Target, a probable 2-phosphosulfolactate phosphatase from Bacteroidota: MKTVEVCLSPKLYSEKLTEGGFITVITDIFRATTSVVAALDYGIKAILPVADLERARGLKRQGYVVAAEREGIKLDFADIGNSATEFFHPELIGKTIAYSTTNGVKAINMSSDAQEVLLGAFMNLSAVAERLSKKEESVVIFCSGWKNKVNLEDTLFAGALATLMTEKYGYTTNCDSAHLAMDLWQIARNDLFSYIEKSSHRHRLAHVISKELVEYTFTLDSSKMVPVFRGGLLVAGD

Starting nanobody (numbered sequentially, not by an antibody scheme): DVQLQESGGGLVQAGGSLRLSCAASGSTSEIKMMGWWRQAPGKEREFVARIYTPGNTVLADSVKGRFTISIDSAENTLALQMNRLKPEDTAVYYCFAITERFYWGQGTQVTVSS

The predicted pose of the binder on its target:
């Protein structure tokens, strides 16, 4: 009997009820997981997630291409910013790129007790669900949030995934956060773009994320790419 | 700005073929990726295919082996060759392009009769 649980914030992950072997799906819709899925789908070989800026500077000095922003602005030493479209350059195909993300690295580090760590975004929603359905483990959906607070876009992804897992693949849940997320998804799914105008994080990023990039972010199932954290890197899942 | 205009839709019998075209105009030198989405009546919009460069394409599993995506960069024209069409391919097909922004076309209707 496989279960799905939702952790709406990093503050809730250590309190998860799921025991035994499980797979964690990390979501950070604006922007880390969306960008990593897009990058690997494009042909980038691997993403090296980095939280510490001095480490990111060191990786730049070692010859890595570095993606880094703070407060939505590309840092001076970085080669590219953090948005998905920053990765669509032919010269990056086949390379490993250092990606600076505080929330993403935090979520990965907190997920050390999982059998496998996957990254989820709306682009790979069905692909993530299909990969999970072939495994024996229960699922924990980890919403990265913002400053340890719940955010709408990660919760919507968690609701969409939990809905697929329960309705299509027969998973069960005793998690009220999963019920909350699934209900939110039902409310929003028919007009996501209008609904997401409420998102506080979307408004904080409005100066760097166009309406068109928001549409890209919320377009379901445009990729079969499922990033897996393996050996310190985010790579294409087998 | 990029403007997209689809053409080539129509009615075809099952097993037949259609070729969709999408002409891009405006700031086309900044286009990083183009593709096709479709929406059947009462269903969510569905990914069909995308192309980053002539050698870097992705197709949805439902259309692999039947559909081919290509781009004529001299004409800035995206094409979708659709072979062995099935009734479930019936949908409005939308062209899209990505620069720093995401652009959609108006859509073209494809109807596959049994």
């Amino acid at each position: 009997m496989k279960t799905v649980e939702v952790c709406l914030s990093p503050k809730l992950y250590s309190e998860k009820l799921t025991e035994g072997g499980f797979i964690t799906v990390i979501t950070d819709i604006f922007r880390a997981t969306t960008s990593v899925v897009a990058a690997l789908d494009y042909g980038i070989k691997a993403i090296l997630p980095v939280a510490d800026l001095e480490r990111a500077r060191g990786l730049k000095r070692q010859g890595y291409v570095v993606a880094a922003e703070r407060e939505g602005i590309k840092l001076d030493f970085a080669d590219i910013g953090n948005s998905a479209t920053e990765f669509f350059h032919p010269e990056l195909i086949g390379k490993t790129i250092a990606y600076s993300t505080t929330n993403g690295v935090k979520a990965i580090n907190m997920s050390s007790d999982a059998q496998e760590v996957l990254l989820g975004a709306f682009m790979n929603l069905s692909a993530v669900a299909e990969r999970l359905s072939k495994k024996e483990e229960s699922v924990v959906i980890f919403c990265s949030g913002w400053k340890n607070k719940v955010n709408l876009e990660d919760t919507l992804f968690a609701g969409a995934l939990a809905t697929l897992m329960t309705e299509k693949y027969g998973y069960t849940t005793n998690c009220d956060s999963a019920h909350l997320a699934m209900d939110l998804w039902q409310i929003a799914r028919n007009d996501l773009f209008s609904y997401i105008e409420k998102s506080s994080h979307r408004h904080r990023l409005a100066h760097v994320i166009s309406k068109e990039l928001v549409e890209y972010t919320f377009t379901l199932d445009s990729s079969k790419m499922v990033p897996v954290f393996r050996g310190g890197l985010l790579v294409a899942g087998d | 700005d990029v403007q997209l205009q689809e053409s080539g839709g129509g009615l075809v019998q099952a097993g037949g073929s259609l070729r969709l075209s999408c002409a891009a105009s405006g700031s086309t030198s900044e286009i990083k990726m183009m593709g096709w989405w479709r929406q059947a009546p009462g269903k969510e919009r569905e990914f069909v295919a995308r192309i980053y460069t002539p050698g870097n394409t992705v197709l949805a599993d439902s259309v692999k082996g039947r559909f081919t995506i290509s781009i004529d960069s001299a004409e800035n024209t995206l094409a979708l060759q659709m072979n062995r069409l099935k009734p479930e391919d019936t949908a409005v097909y939308y062209c899209f392009a990505i620069t720093e922004r995401f652009y959609w076309g108006q859509g073209t209707q494809v109807t596959v009769s049994s």

Every structure and outcome here reflects how a predictive model sees the interface, and none is a laboratory measurement.

## Trial 1: K32->E

The swap K32->E, in the nanobody's CDR1, comes out behind the starting design in the prediction. It turns a positive side chain into a negative one. Neither design docks in a way that can be trusted, so there are no contacts to explain the drop.

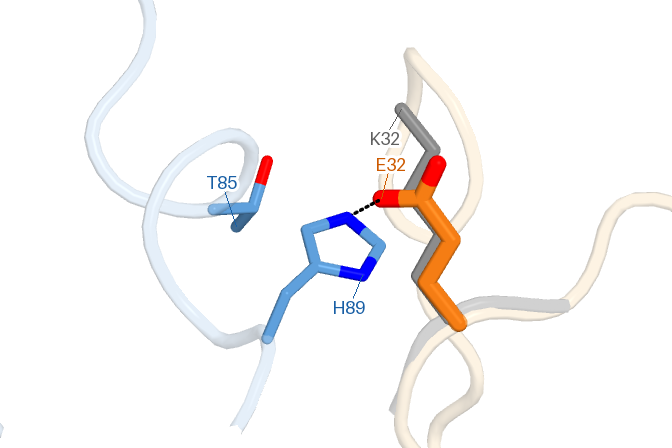
K32->E near target T85 and H89, with the old binder laid onto the new pose, the old side chain in gray, the new one in orange and target residues in blue. The close-ups each come from a single predicted structure, whose polar contacts are dashed; the description keeps to bonds found in a majority of the models.

## Trial 2: M33->F and F102->R

Together, M33->F in CDR1 and F102->R in CDR3 rank worse than the start. One adds an aromatic ring and the other replaces a ring with a charge. The placement stays uncertain, and neither swap can be blamed individually.

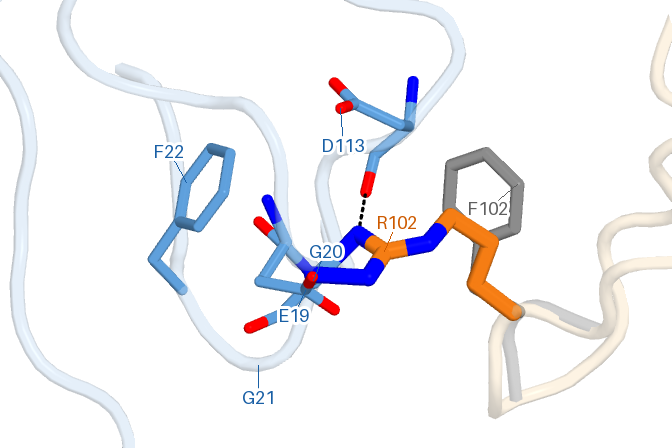
F102->R with target E19, F22 and D113, the old binder laid onto the new pose.

## Trial 3: R50->E

With R50->E in CDR2, predicted binding is weaker. This charge reversal also leaves the nanobody without a settled position on the target, so the cause is unclear. The starting design remains the current lead.

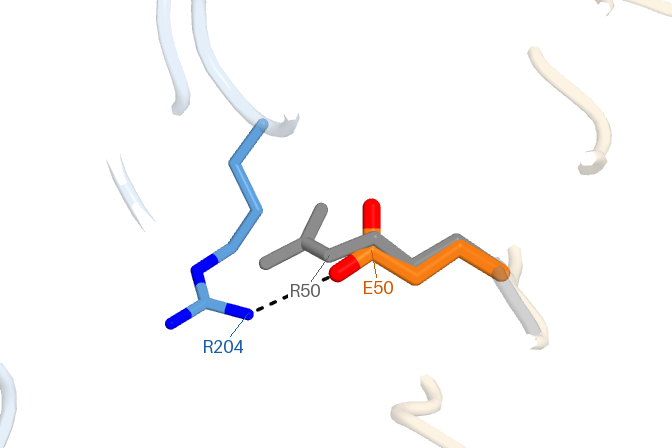
R50->E with target R204, the old binder laid onto the new pose.

## Trial 4: K32->R

K32->R ranks better and becomes the current lead. Where the lysine version had no reliable placement, this one docks with confidence. The nanobody's R32 lies against target F88, H89 and P90, hydrogen bonding to the backbone of F88 and to H89.

Both side chains are positive, so charge alone can't account for the gain. Arginine ends in a flat guanidinium group with several hydrogen bond donors, which probably suits a loop offering both rings and polar acceptors.

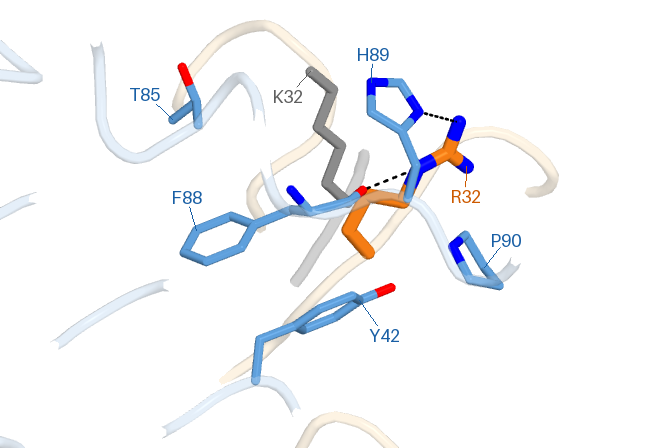
K32->R with target T85, F88, H89 and P90.

## Trial 5: R50->P

R50->P makes a far poorer predicted binder. In the current lead, the nanobody's R50 forms a salt bridge with target D41, and with proline the whole pose becomes uncertain. Proline has no charge to offer the aspartate, and its constrained backbone may also distort the strand at the base of CDR2.

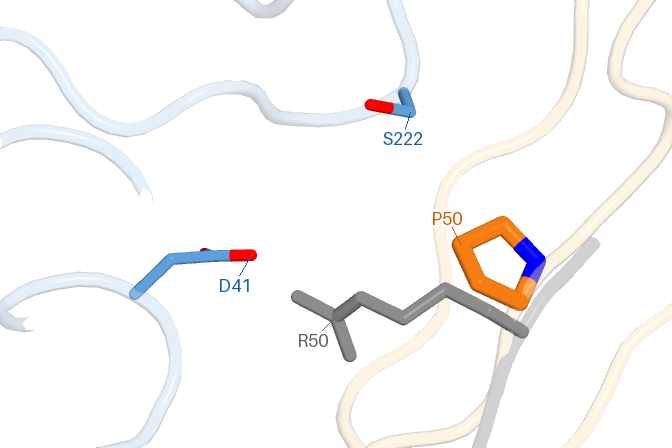
R50->P with target D41 and S222.

## Trial 6: R50->Y

R50->Y comes out behind in the prediction. Tyrosine is large and can donate a hydrogen bond, but it can't reproduce the salt bridge to target D41, and no dependable docking emerges. Along with the glutamate and proline results, this suggests that binder position 50 needs a positive charge.

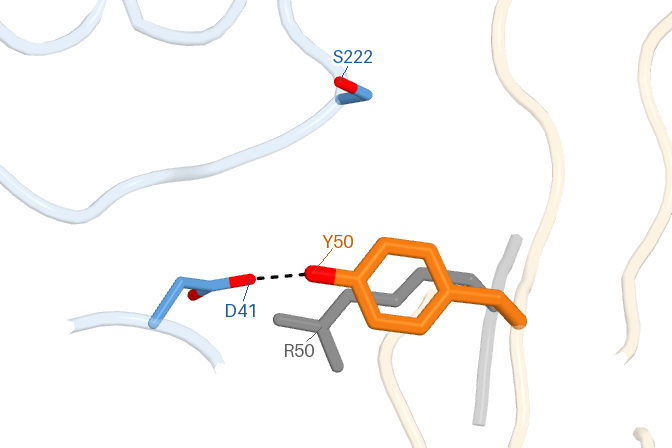
R50->Y with target D41 and S222.

## Trial 7: I98->M

Predicted binding weakens with I98->M in CDR3. The binder's I98 rests against two target aromatics, F88 and Y216, whereas the methionine variant can't be placed reliably. Methionine is still hydrophobic, but it is longer and more flexible, so it may fill this space less snugly.

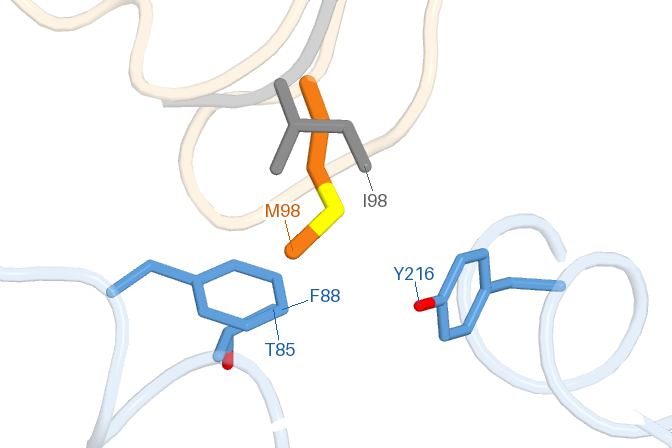
I98->M with target T85, F88 and Y216.

## Trial 8: F102->Q

The CDR3 swap F102->Q ranks far worse. The binder's F102 covers a patch made of target T85, E212, L213 and Y216, and with glutamine the binding mode is no longer clear. A polar amide is probably a poor match for the leucine and the tyrosine ring there.

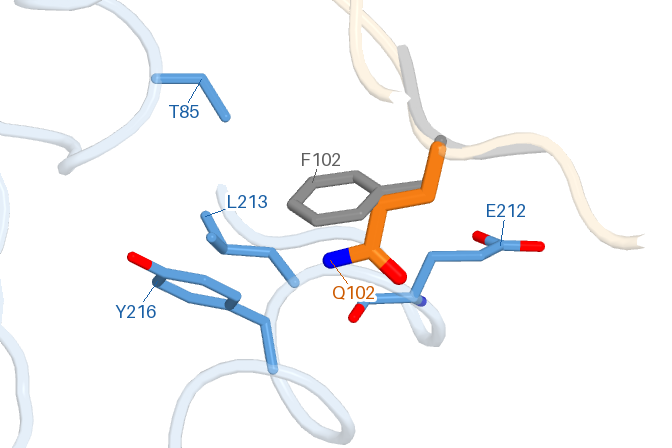
F102->Q with target T85, E212, L213 and Y216, the variant laid onto the earlier design's pose.

## Trial 9: I98->L

I98->L falls far behind the current lead in the prediction. Leucine has the same atoms as isoleucine, yet the arrangement that sets binder residue 98 against target F88 and Y216 gives way to an uncertain one. Since methionine also lost ground, shape seems to matter here as well as hydrophobicity. Isoleucine branches right next to the backbone, which may help both the fit and the local conformation.

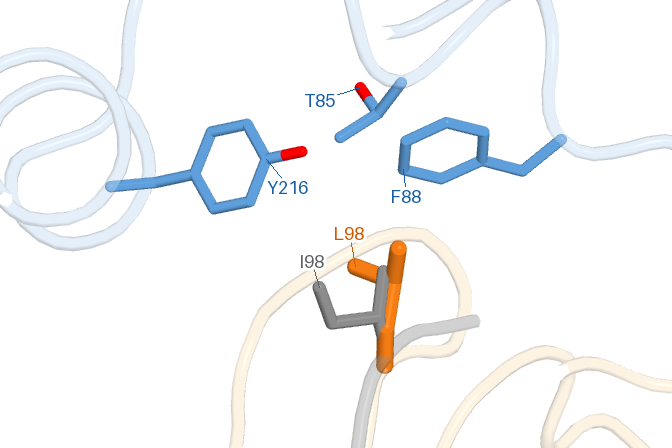
I98->L with target T85, F88 and Y216.

## Trial 10: R32->Y

With R32->Y, the nanobody is a much poorer predicted binder. The arginine touched target F88, H89 and P90 and hydrogen bonded to that loop, while the tyrosine variant finds no convincing position. A flat group alone is evidently not enough, perhaps because tyrosine lacks arginine's flexible reach and multiple donors.

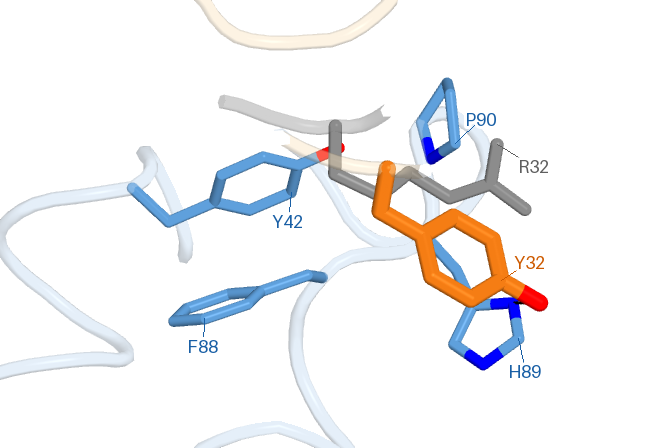
R32->Y with target Y42, F88, H89 and P90.

## Trial 11: F102->N

F102->N makes predicted binding far weaker. Asparagine is short and polar, a poor stand-in for the ring that lay across target T85, E212, L213 and Y216, and again the docking is unresolved. The two amide results suggest that this patch prefers a nonpolar partner.

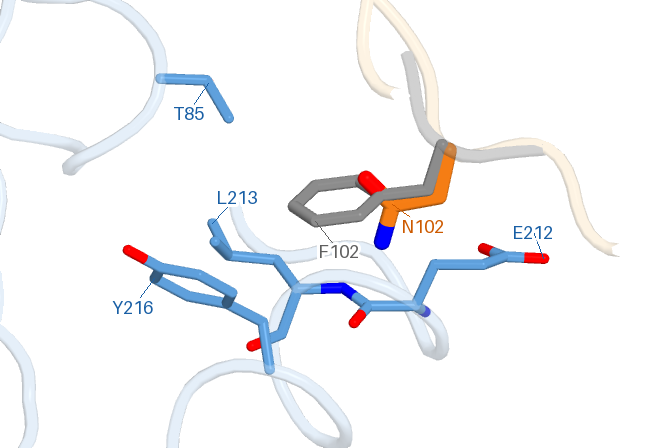
F102->N with target T85, E212, L213 and Y216, the variant laid onto the earlier design's pose.

## Trial 12: Y52->R

Y52->R in CDR2 ranks about level with the current lead and is not carried forward. The binder's Y52 hydrogen bonds to target D41 and leans against both D41 and Y42. Arginine gives up the D41 contacts but stays against Y42 and hydrogen bonds to its backbone.

Elsewhere, binder M33 now meets target Y42, and binder W37 meets target Y216 and T219. The gains and losses appear to cancel.

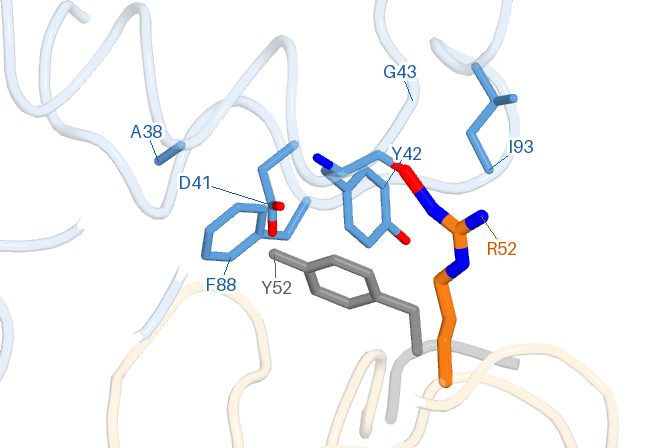
Y52->R with target D41, Y42, G43 and F88.

## Trial 13: R32->G

R32->G ranks worse. Glycine removes the side chain that engaged target F88, H89 and P90, and confidence in the pose goes with it. Arginine now outranks lysine, glutamate, tyrosine and glycine at this binder position, which points to its particular combination of length, flatness and hydrogen bonding.

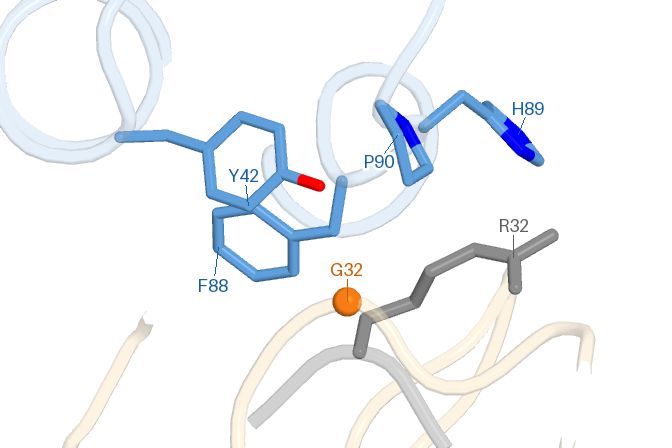
R32->G with target Y42, F88, H89 and P90.

## Trial 14: R50->K and F102->M

The pair R50->K and F102->M comes out far ahead in the prediction, and both swaps enter the current lead. The binder's K50 keeps the salt bridge to target D41 and adds hydrogen bonds to target Y216 and the backbone of S222. Its M102 stays against target E212 and Y216 but no longer reaches T85 or L213 as phenylalanine did.

Other contacts shift too. Binder R32 trades its hydrogen bond to the target's F88 backbone for one to the T85 backbone, binder M33 meets target Y216, and binder W37 meets target E215.

Both swaps keep the chemistry that seemed necessary, positive at 50 and nonpolar at 102, in a slimmer side chain. That may let the nanobody seat itself better, but neither was tried alone, so the credit can't be divided.

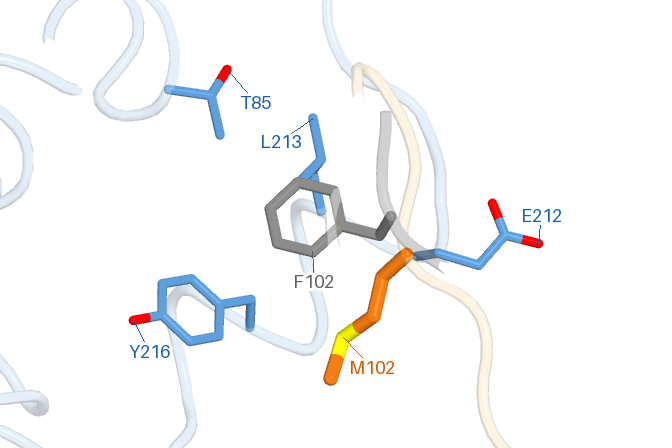
F102->M with target T85, E212, L213 and Y216.

## Trial 15: Y52->F

Predicted binding is far weaker after Y52->F, which removes only a hydroxyl group. The ring still touches target Y42 and F88, but the hydrogen bond and the packing with target D41 disappear. The salt bridge from binder R45 to target E215 goes too, as does the contact of binder P54 with target Y42, and binder W37 moves from target E215 to S222.

The hydroxyl probably helps hold the nanobody in register. Arginine was tolerated here in an earlier lead while bonding to a different partner, so the need may be for some hydrogen bond to the target's D41 and Y42 patch.

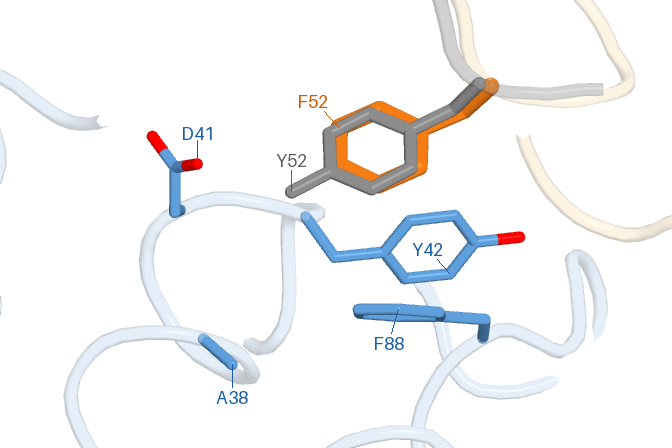
Y52->F with target A38, D41, Y42 and F88.

## Trial 16: V58->F

V58->F in CDR2 gives a better predicted binder, which takes over as the current lead. The binder's valine only grazed target D41, S222 and S223, while phenylalanine lies along the target loop at S222, S223 and K224. Binder F47 also gains a contact with target T219, although binder K50 loses its hydrogen bond to target Y216.

The larger ring likely covers surface that valine could hardly reach. Even a polar loop offers backbone and side-chain carbons for a ring to rest on.

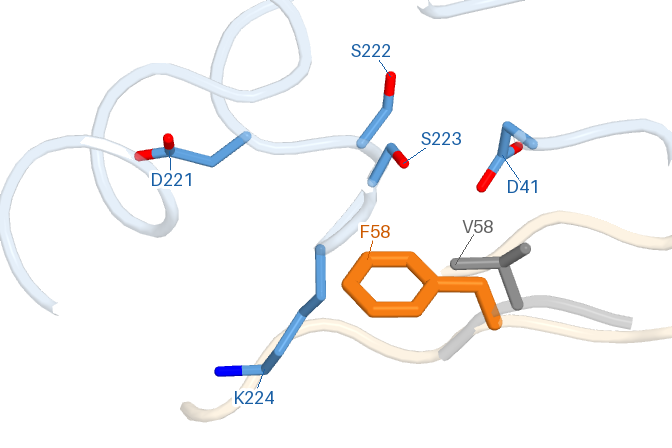
V58->F with target D41, S222, S223 and K224.

## Trial 17: M102->Y

M102->Y ranks far worse, and methionine stays. Tyrosine keeps the contacts with target E212 and Y216 and reaches T85 and L213, as phenylalanine once did. However, binder M33 loses touch with target Y216, and binder F47 with target T219.

A rigid ring may fit locally while holding the rest of the nanobody slightly away, and the hydroxyl adds polarity where amides fared poorly. A swap can widen its own footprint and still cost the interface as a whole.

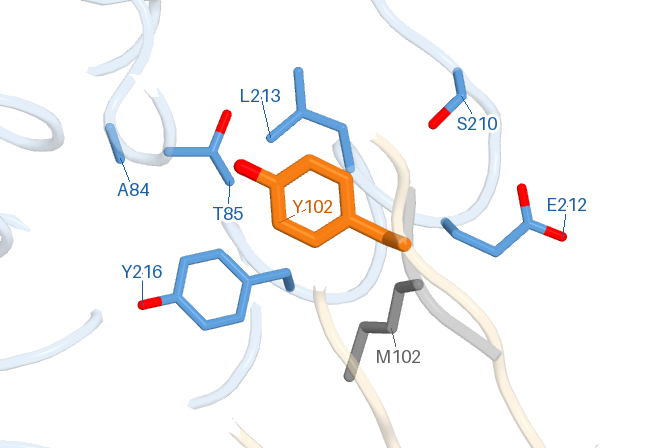
M102->Y with target T85, E212, L213 and Y216.

## What this target wants from a binder

The best design overall carries K32->R, R50->K, V58->F and F102->M. It ranks far better than the start, and its predicted interface is confident.

Final sequence: DVQLQESGGGLVQAGGSLRLSCAASGSTSEIRMMGWWRQAPGKEREFVAKIYTPGNTFLADSVKGRFTISIDSAENTLALQMNRLKPEDTAVYYCFAITERMYWGQGTQVTVSS

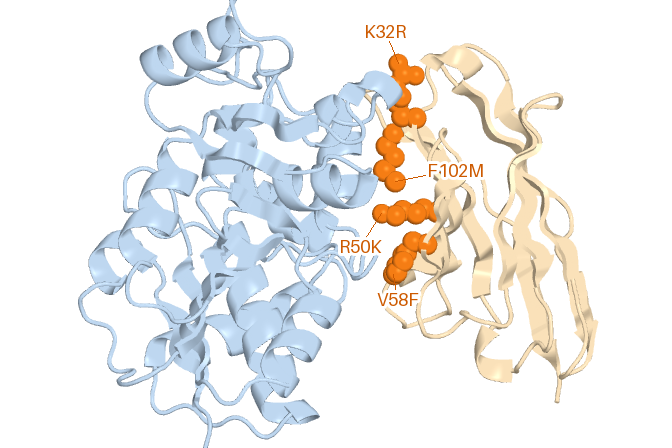
The whole final complex, with the target in pale blue, the binder in pale orange and the side chains that differ from the start as orange spheres.

Around target D41 and Y42, the predictions favor a positive residue at binder position 50, lysine in the best design, and a hydrogen bond donor at 52, where tyrosine serves and arginine was tolerated. Against target F88, they favor arginine at binder position 32, although only its packing contact remains in the final model.

Target Y216 gathers a nonpolar cluster of binder M33, I98 and M102. Isoleucine is preferred at 98, and flexible methionine beats tyrosine at 102. Along the target loop from S222 to K224, phenylalanine at binder position 58 does better than valine.

The nanobody's framework completes the modelled interface, though none of these positions was varied. Binder E44, R45 and D61 form salt bridges with target R189, E215 and K224 respectively. Binder W104 hydrogen bonds to target E215, and binder W37 and F47 lie against target T219.

The predictions argue against removing the positive charge at binder position 50, replacing the arginine at 32 or dropping the hydroxyl at 52. They also disfavor amides or tyrosine at 102, and even conservative substitutes for the isoleucine at 98.